# Substitutions in a minibinder against a DUF6907 protein

A tryptophan in a loop, set among many acidic side chains, marked the site on the target, a DUF6907 domain-containing protein from Streptomyces. The binder was a three-helix minibinder of 63 residues.

Target sequence: MSMVAPSESIAVSSPTASTSMPSHLVSPVLSAPVPPQPPAPTAPAAPASDPRRWSFVDRHTGRRLEVTCMRGCEVDHSLNAATPSDPDDIWCQIDSTSVCLPINSNGTPESMRVLSATLNVLPFAESIALRAPHVSVEVVQDEWIEGLDPDGLATVIGTLRERLEHLEQMQGRLEVARAEWRASR

Starting binder: SEERRKFVRRIERIIRRILPQPNGPRRLLHKLNMIFRGHYERNPSSFPVRLLRRLLDRLRQFV

Predicted starting complex, target first:
């Protein structure tokens, strides 16, 4: 997939950003045993029959990196397996169904996703928080809380639950205010 | 299209908000990658995916 380049010219002009950020740090050796490690000698139980195991050529180093898919991954890795790829473009993901609300802050209602969530593993990410299985929550379309571990997700859930209770209280106040408004007309 | 223009404006607002922050280009890279992954699995050939891929490719050269 090619990307469109409406990159803001001011956004990419930092010269210090061009120092070589080590892409090999995002291709950790832990995900690329240096020659194909022979399967652990005591565990021939995972031969090439493991459908979640696959590999790709790191386009920066030419080395083959191995990945084991997260169970339930919905990503089609076949293109990355067939073509030298950037490790930063490798991820496993399960996406939840989304619901929308009509957001009208721009003058007319626009159906925008709210509270969608993905379960992810980014095996070559620089951050440990992203290499571990994590959830990211789209609070409103294109606005994400990334990298939630179980405690972080529980905090998000608890906060939302509390705010739903607040909305229910506001609904009651609205009903009273509407009744008073109608009576005063 | 109207949807494309709305998406572009949304991305522009994100860039303007994040880029002035400390380590803005790296923060922007992480943010756009997250948005990219969110769109990719829904429709890998969509305009958001095509736009974000190009932005990410350029931004990675400067980070």
């Amino acid at each position: 997939m090619s990307m469109v380049a409406p990159s803001e010219s001011i956004a990419v002009s930092s010269p210090t950003a061009s120092t070589s950020m080590p892409s090999h740090l995002v291709s950790p050796v832990l995900s690329a045993p240096v020659p194909p490690q022979p399967p652990a000698p005591t565990a021939p139980a995972a031969p090439a029959s493991d459908p979640r195991r696959w590999s790709f050529v790191d386009r920066h180093t030419g080395r083959r990196l191995e990945v084991t898919c997260m169970r339930g991954c919905e990503v089609d890795h076949s293109l990355n397996a067939a073509t030298p790829s950037d490790p930063d473009d490798i991820w496993c993901q399960i996406d939840s169904t989304s619901v929308c609300l009509p957001i009208n802050s721009n003058g007319t209602p626009e159906s925008m996703r709210v509270l969608s969530a993905t379960l992810n593993v980014l095996p070559f990410a620089e951050s440990i928080a992203l290499r571990a299985p994590h959830v990211s929550v789209e609070v409103v379309q294109d606005e994400w809380i990334e990298g939630l571990d179980p405690d972080g997700l529980a905090t998000v859930i608890g906060t939302l639950r509390e705010r739903l209770e607040h909305l229910e209280q506001m609904q009651g106040r609205l009903e009273v205010a509407r009744a008073e408004w109608r009576a005063s007309r | 299209s109207e949807e494309r223009r709305k998406f572009v404006r949304r991305i522009e607002r994100i860039i303007r908000r994040i880029l002035p922050q400390p380590n803005g280009p790296r923060r922007l890279l992480h943010k756009l990658n997250m948005i990219f992954r969110g769109h990719y699995e829904r429709n890998p050939s969509s305009f958001p995916v095509r736009l974000l891929r190009r932005l990410l490719d350029r931004l990675r050269q400067f980070v």

Each step altered the template, meaning the best design so far. All structures and effects described here were predicted by computation and judged at the interface, not measured.

## Glycine 38 to tryptophan

The predicted effect of this helix 2 substitution was negative. Gly38 had only grazed the target's Trp144, and the variant could not be placed reliably. The bulky indole may have been hard to accommodate in this version of the binder.

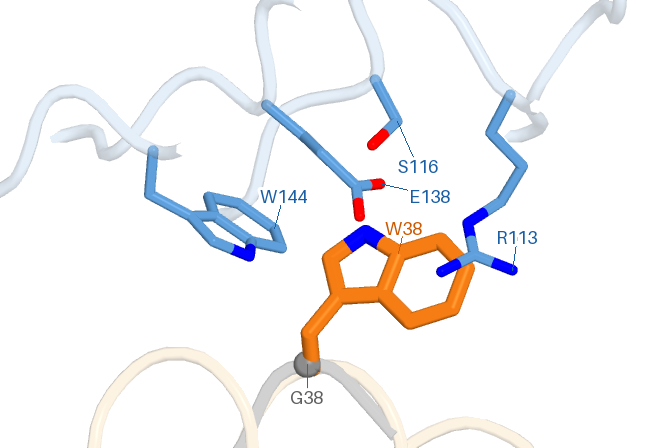
Glycine 38 to tryptophan, overlaid on the template's pose, with the old residue gray, the new orange, and target Arg113, Ser116, Glu138 and Trp144 blue. Each close-up shows one of several predicted models, with close polar atoms joined by dashes; the text counts only contacts that most of the models share.

## Leucine 55 to histidine

Predicted affinity fell, and no dependable pose emerged. Leu55, in helix 3, had no stable target contact, so the more polar histidine may have disturbed the binder's own packing.

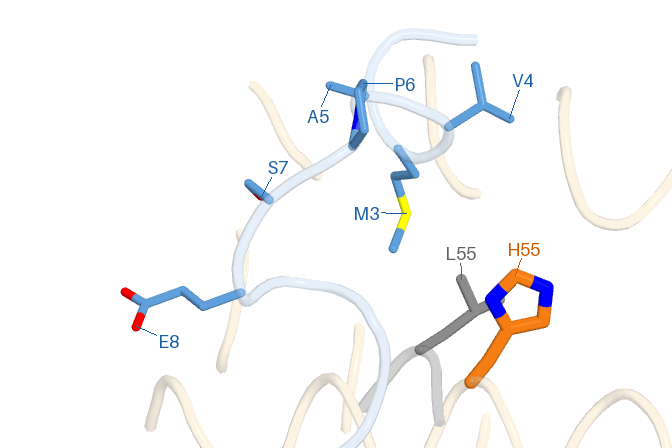
Leucine 55 to histidine, with target residues Met3 through Glu8.

## Leucine 52 to phenylalanine

This substitution was also predicted to diminish binding. Leu52 of helix 3 had made no lasting contact with the target, yet the variant's placement became uncertain. The contacts offered no explanation.

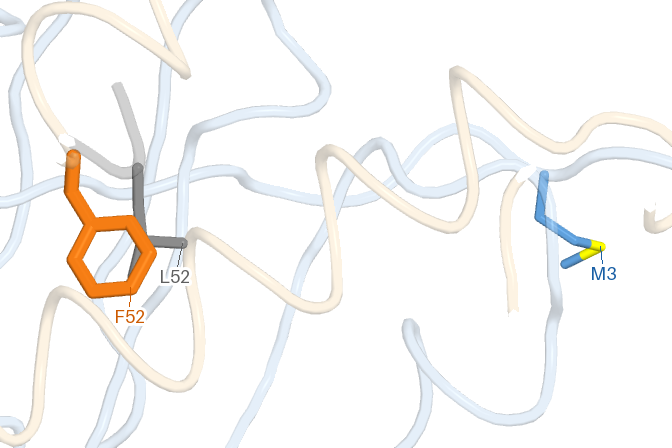
Leucine 52 to phenylalanine, with target Met3.

## Arginine 60 to valine, phenylalanine 62 to tyrosine

These helix 3 substitutions were predicted to be deleterious, leaving the pose unresolved. Arg60 had formed a salt bridge with target Asp89, whereas Phe62 had no regular partner. Removing the charge was a plausible cause, though not tested alone.

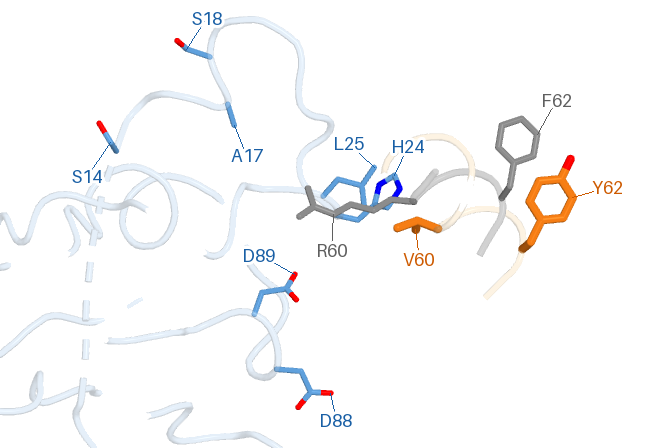
Arginine 60 to valine and phenylalanine 62 to tyrosine, with target residues including Asp88 and Asp89.

## Asparagine 33 to lysine, leucine 56 to isoleucine

Predicted affinity rose, and this variant became the template. Asn33 in helix 2 had lacked a steady partner, but Lys33 formed a salt bridge with target Asp89 and a hydrogen bond to the backbone of target Asp88. Position 56 engaged the target in neither form.

As the pose shifted, binder Arg60 also paired with target Asp86. A long, positive side chain probably suited this acidic patch, although the two substitutions were not separated.

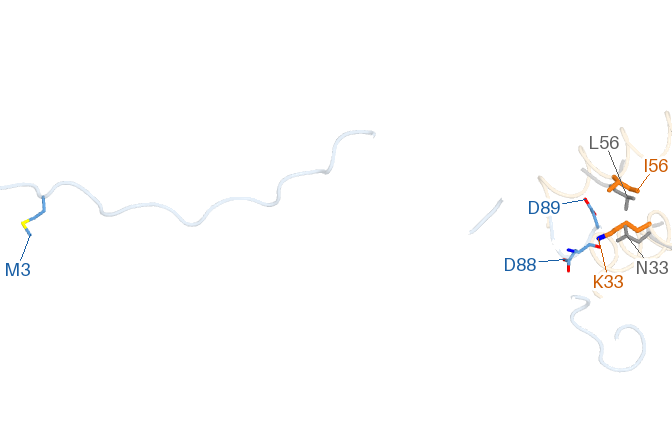
Asparagine 33 to lysine and leucine 56 to isoleucine, with target Met3, Asp88 and Asp89.

## Lysine 6 to arginine, arginine 16 to tyrosine, glutamate 41 to tyrosine, phenylalanine 62 to arginine

Together these decreased predicted affinity. Tyr41 replaced a like-charge approach to target Glu74 with a hydrogen bond, but Arg6 in helix 1 only brushed target Glu110, where lysine had packed. Positions 16 and 62 stayed disengaged. Binder Arg42 lost its bonds to target Ser116 and Glu138, which may have helped outweigh the gain.

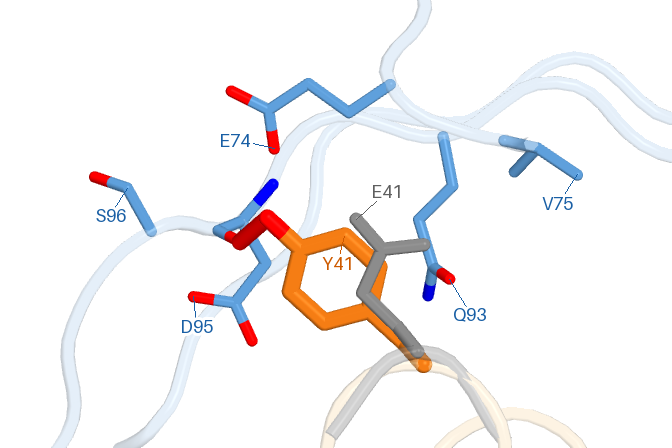
Glutamate 41 to tyrosine, with target residues including Glu74 and Asp95.

## Arginine 10 to tyrosine, lysine 33 to leucine, glycine 38 to aspartate, arginine 60 to histidine

Predicted affinity fell sharply, and no credible pose remained. Arg10 had paired with target Glu110 and Asp142, Lys33 with target Asp89, and Arg60 with target Asp86 and Asp89. Removing these cations while adding a carboxylate probably spoiled the match to an acidic surface.

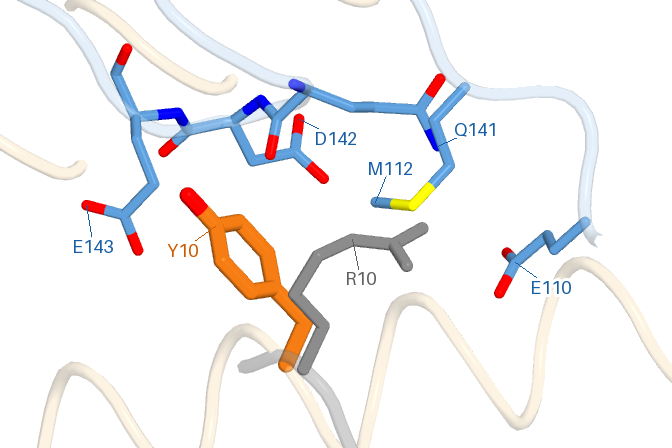
Arginine 10 to tyrosine, overlaid on the template's pose, with target residues including Glu110 and Asp142.

## Methionine 34 to arginine

This helix 2 substitution was predicted to boost binding and was carried forward. Arg34 kept methionine's packing against target Ser136, Trp144 and Glu146, and added hydrogen bonds to target Thr118 and Asn120. Its aliphatic stem apparently stood in for methionine while its polar tip reached new partners. The gain came despite a shift that broke the salt bridge from binder Lys33.

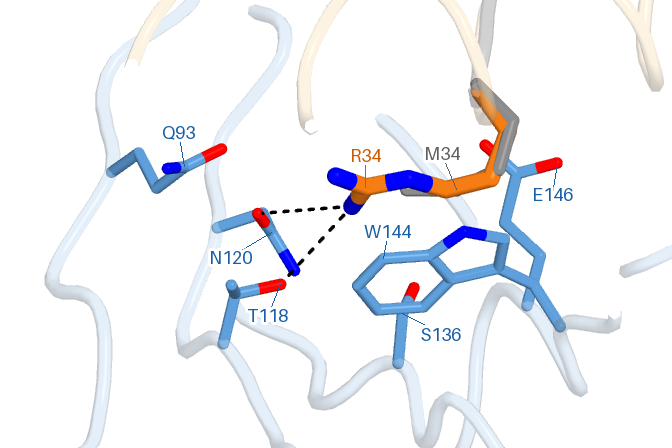
Methionine 34 to arginine, with target residues including Thr118, Asn120 and Trp144.

## Glutamate 41 to glutamine, glutamine 61 to arginine

The predicted effect was positive, and both substitutions entered the template. Glu41 had hydrogen-bonded to target Trp91, whereas Gln41 rested against that ring and target Val75. Binder Lys33 regained its salt bridge. Position 61 made no persistent contact, but both changes made the binder more positive, which may have suited the site.

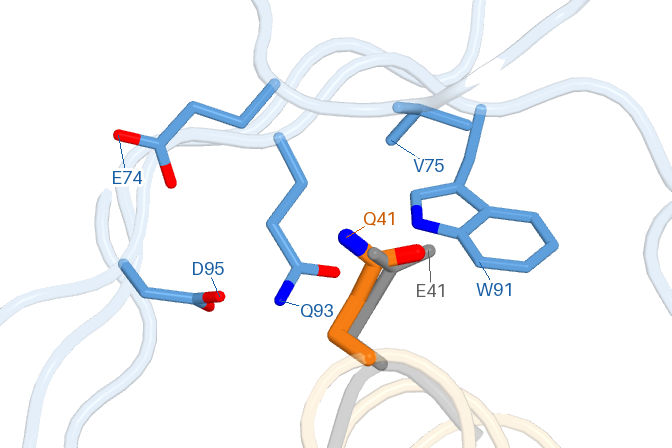
Glutamate 41 to glutamine, with target residues including Val75 and Trp91.

## Arginine 37 to methionine, arginine 53 to methionine

With this pair, predicted affinity decreased. Arg37 in helix 2 had lain against target Trp91 and Leu122 and paired with target Glu146. Met37 still touched the tryptophan but could not form the salt bridge, and binder Tyr40 and Gln41 slipped off the ring. These losses seemed the likelier cause, since position 53 had no stable contact either way.

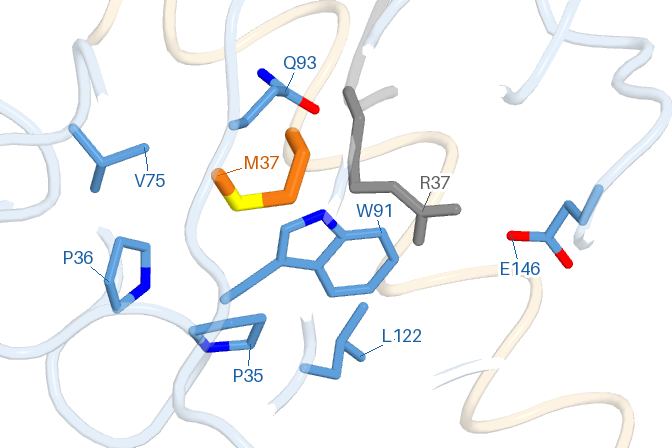
Arginine 37 to methionine, with target residues including Trp91, Leu122 and Glu146.

## Proline 25 to arginine, tyrosine 40 to arginine, arginine 53 to leucine, aspartate 57 to arginine

The combination was predicted to be deleterious. Arg40 packed against target Trp91 as tyrosine had, but binder Gln41 lost that contact, and the other substituted positions found no partners. An aromatic ring may have fitted position 40 better, and extra positive charge was evidently not enough.

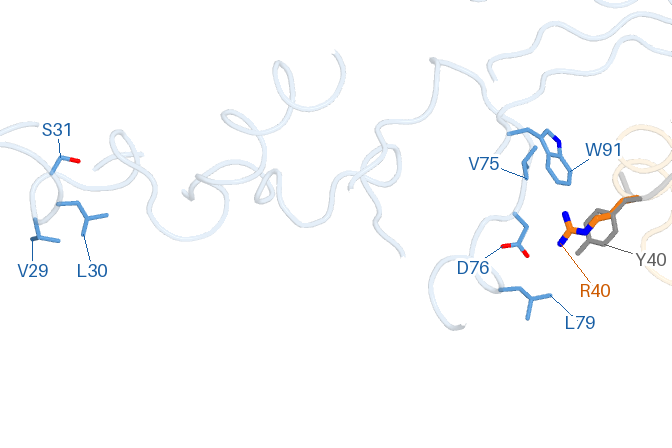
Tyrosine 40 to arginine, with target residues including Asp76 and Trp91.

## Phenylalanine 7 to valine, phenylalanine 36 to leucine, histidine 39 to leucine, aspartate 57 to asparagine

Here the predicted effect was negative. Leu39 could not keep histidine's hydrogen bond to target Asp142, and the light touches of Phe7 on that aspartate and Phe36 on target Trp91 disappeared. Position 57 remained unengaged. Binder Lys6 and Arg10 also lost contacts with target Glu110, suggesting that helix 1 was less well seated.

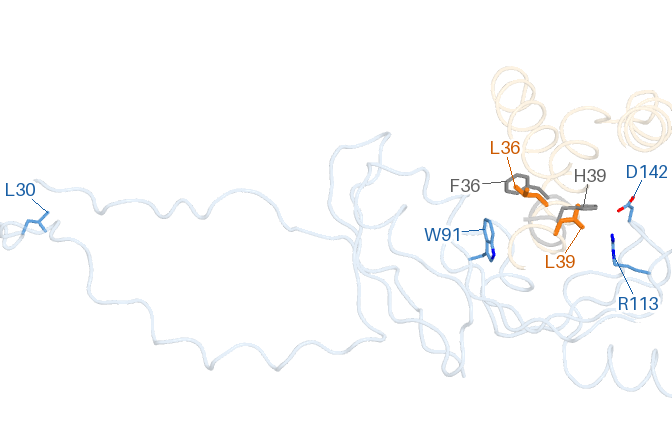
Histidine 39 to leucine and phenylalanine 36 to leucine, with target Leu30, Trp91, Arg113 and Asp142.

## Arginine 34 to methionine

Predicted affinity fell on this reversal. Met34 preserved the packing but lost the hydrogen bonds to target Thr118 and Asn120, supporting the inference that arginine's tip was useful in this pose.

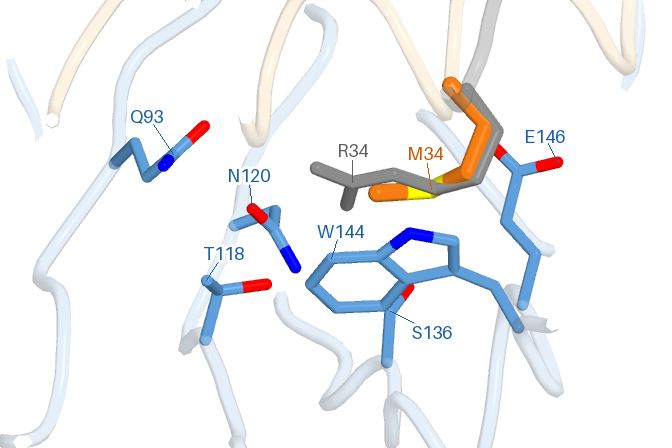
Arginine 34 to methionine, with target residues including Thr118, Asn120 and Trp144.

## Arginine 34 to methionine, glycine 38 to tryptophan, glutamine 41 to valine, proline 44 to arginine

Predicted affinity increased, giving a new template with a different pose. Met34 lay against target Trp144 and Glu146, Trp38 against target Arg113, and Val41 against target Gln93. In the loop after helix 2, where proline had lacked a partner, Arg44 formed a salt bridge with target Asp76 and a hydrogen bond to target Ser78.

Met34 and Trp38 had each been unfavorable alone in earlier templates. The new pose may have made room for the indole and offset the lost hydrogen bonds, but no single substitution could be credited.

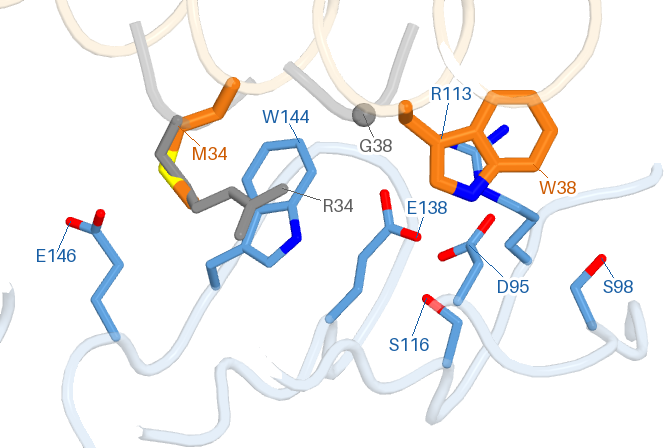
Arginine 34 to methionine and glycine 38 to tryptophan, with target residues including Arg113, Trp144 and Glu146.

## Isoleucine 14 to threonine, histidine 30 to phenylalanine, arginine 42 to glutamate, isoleucine 56 to leucine

This set was predicted to diminish binding greatly and yielded no trustworthy pose. Ile14 had packed against target Asp142, His30 had hydrogen-bonded to target Glu146, and Arg42 had paired with target Asp95, while Ile56 had no partner. Reversing a charge beside an aspartate probably compounded the loss of packing and hydrogen bonding.

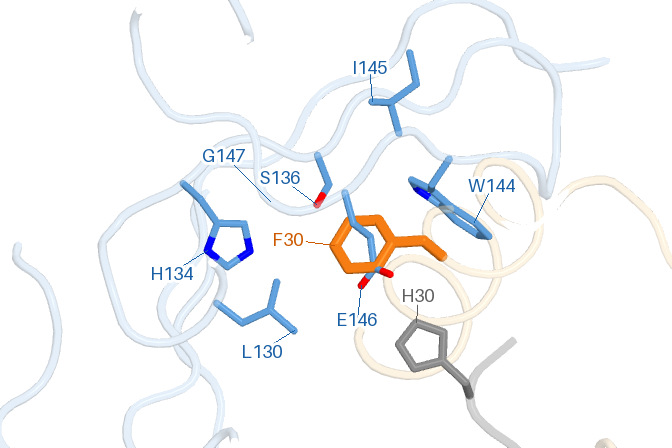
Histidine 30 to phenylalanine, overlaid on the template's pose, with target residues including Trp144 and Glu146.

## Arginine 42 to valine, aspartate 57 to glutamate

The pair was predicted to be roughly neutral, so the template stayed unchanged. Val42 gave up the salt bridge to target Asp95, but the longer Glu57 reached target Arg59, and binder Trp38 gained packing against target Ser98 and Ser116. Gains and losses appeared to cancel.

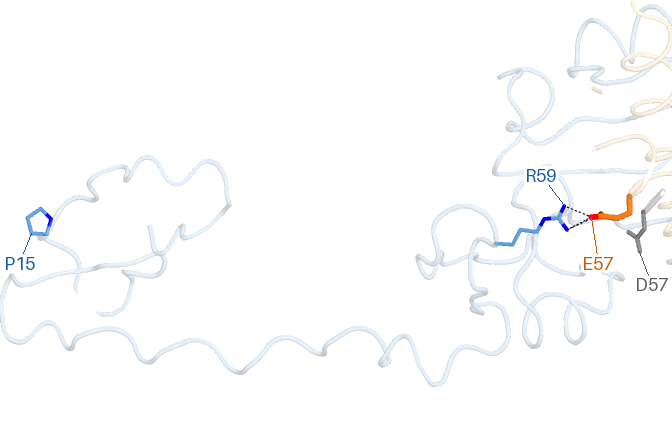
Aspartate 57 to glutamate, with target Pro15 and Arg59.

## Leucine 29 to serine, lysine 33 to threonine, tyrosine 40 to glutamate, valine 41 to methionine

The predicted effect was strongly negative, and the binder's position became uncertain. Leu29 had no regular contact, but Lys33 had paired with target Asp89 and Val41 had touched target Gln93. Tyr40 had nestled against target Val75, Asp76 and Trp91, hydrogen-bonding to the aspartate's backbone. A carboxylate there plausibly replaced packing with repulsion, though the other substitutions may have contributed.

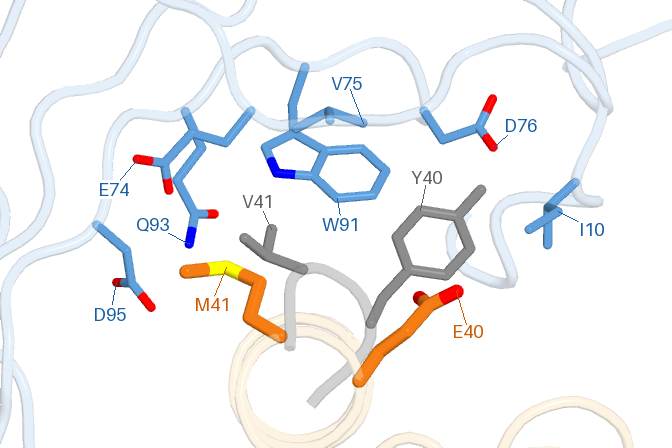
Tyrosine 40 to glutamate and valine 41 to methionine, overlaid on the template's pose, with target residues including Asp76, Trp91 and Gln93.

## The resulting design and the target's preferences

The best design was the template that introduced Arg44. It ranked far above the start in predicted binding, had a confidently modelled interface, and differed by Lys33, Trp38, Val41, Arg44, Ile56 and Arg61.

Final binder: SEERRKFVRRIERIIRRILPQPNGPRRLLHKLKMIFRWHYVRNRSSFPVRLLRRLIDRLRRFV

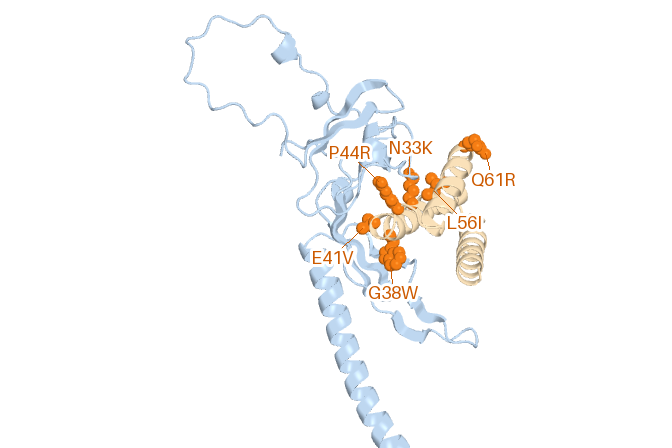
The final complex, with the target pale blue, the binder pale orange, and side chains that differ from the start as orange spheres.

The predictions favored an interface carried by helix 2, with large side chains covering the target's Trp91 and Trp144. Binder Phe36, Arg37 and Tyr40 met the first, and Lys31, Met34 and Ile35 the second. Around this core they favored cations facing carboxylates: Arg10 at target Asp142, Arg17 and Lys31 at target Glu143, Lys33 and Arg60 at target Asp89, and Arg44 at target Asp76.

Other preferences depended on context. Position 34 suited a long side chain, with arginine ahead of methionine when changed alone. Uncharged glutamine or valine served at 41, tryptophan at 38 was favored only in combination, and Arg42 was replaceable when other contacts formed. The predictions disfavored combinations that stripped paired cations or put acidic residues at 38, 40 or 42, as well as the replacements tried for binder Leu52 and Leu55, even though neither leucine steadily touched the target.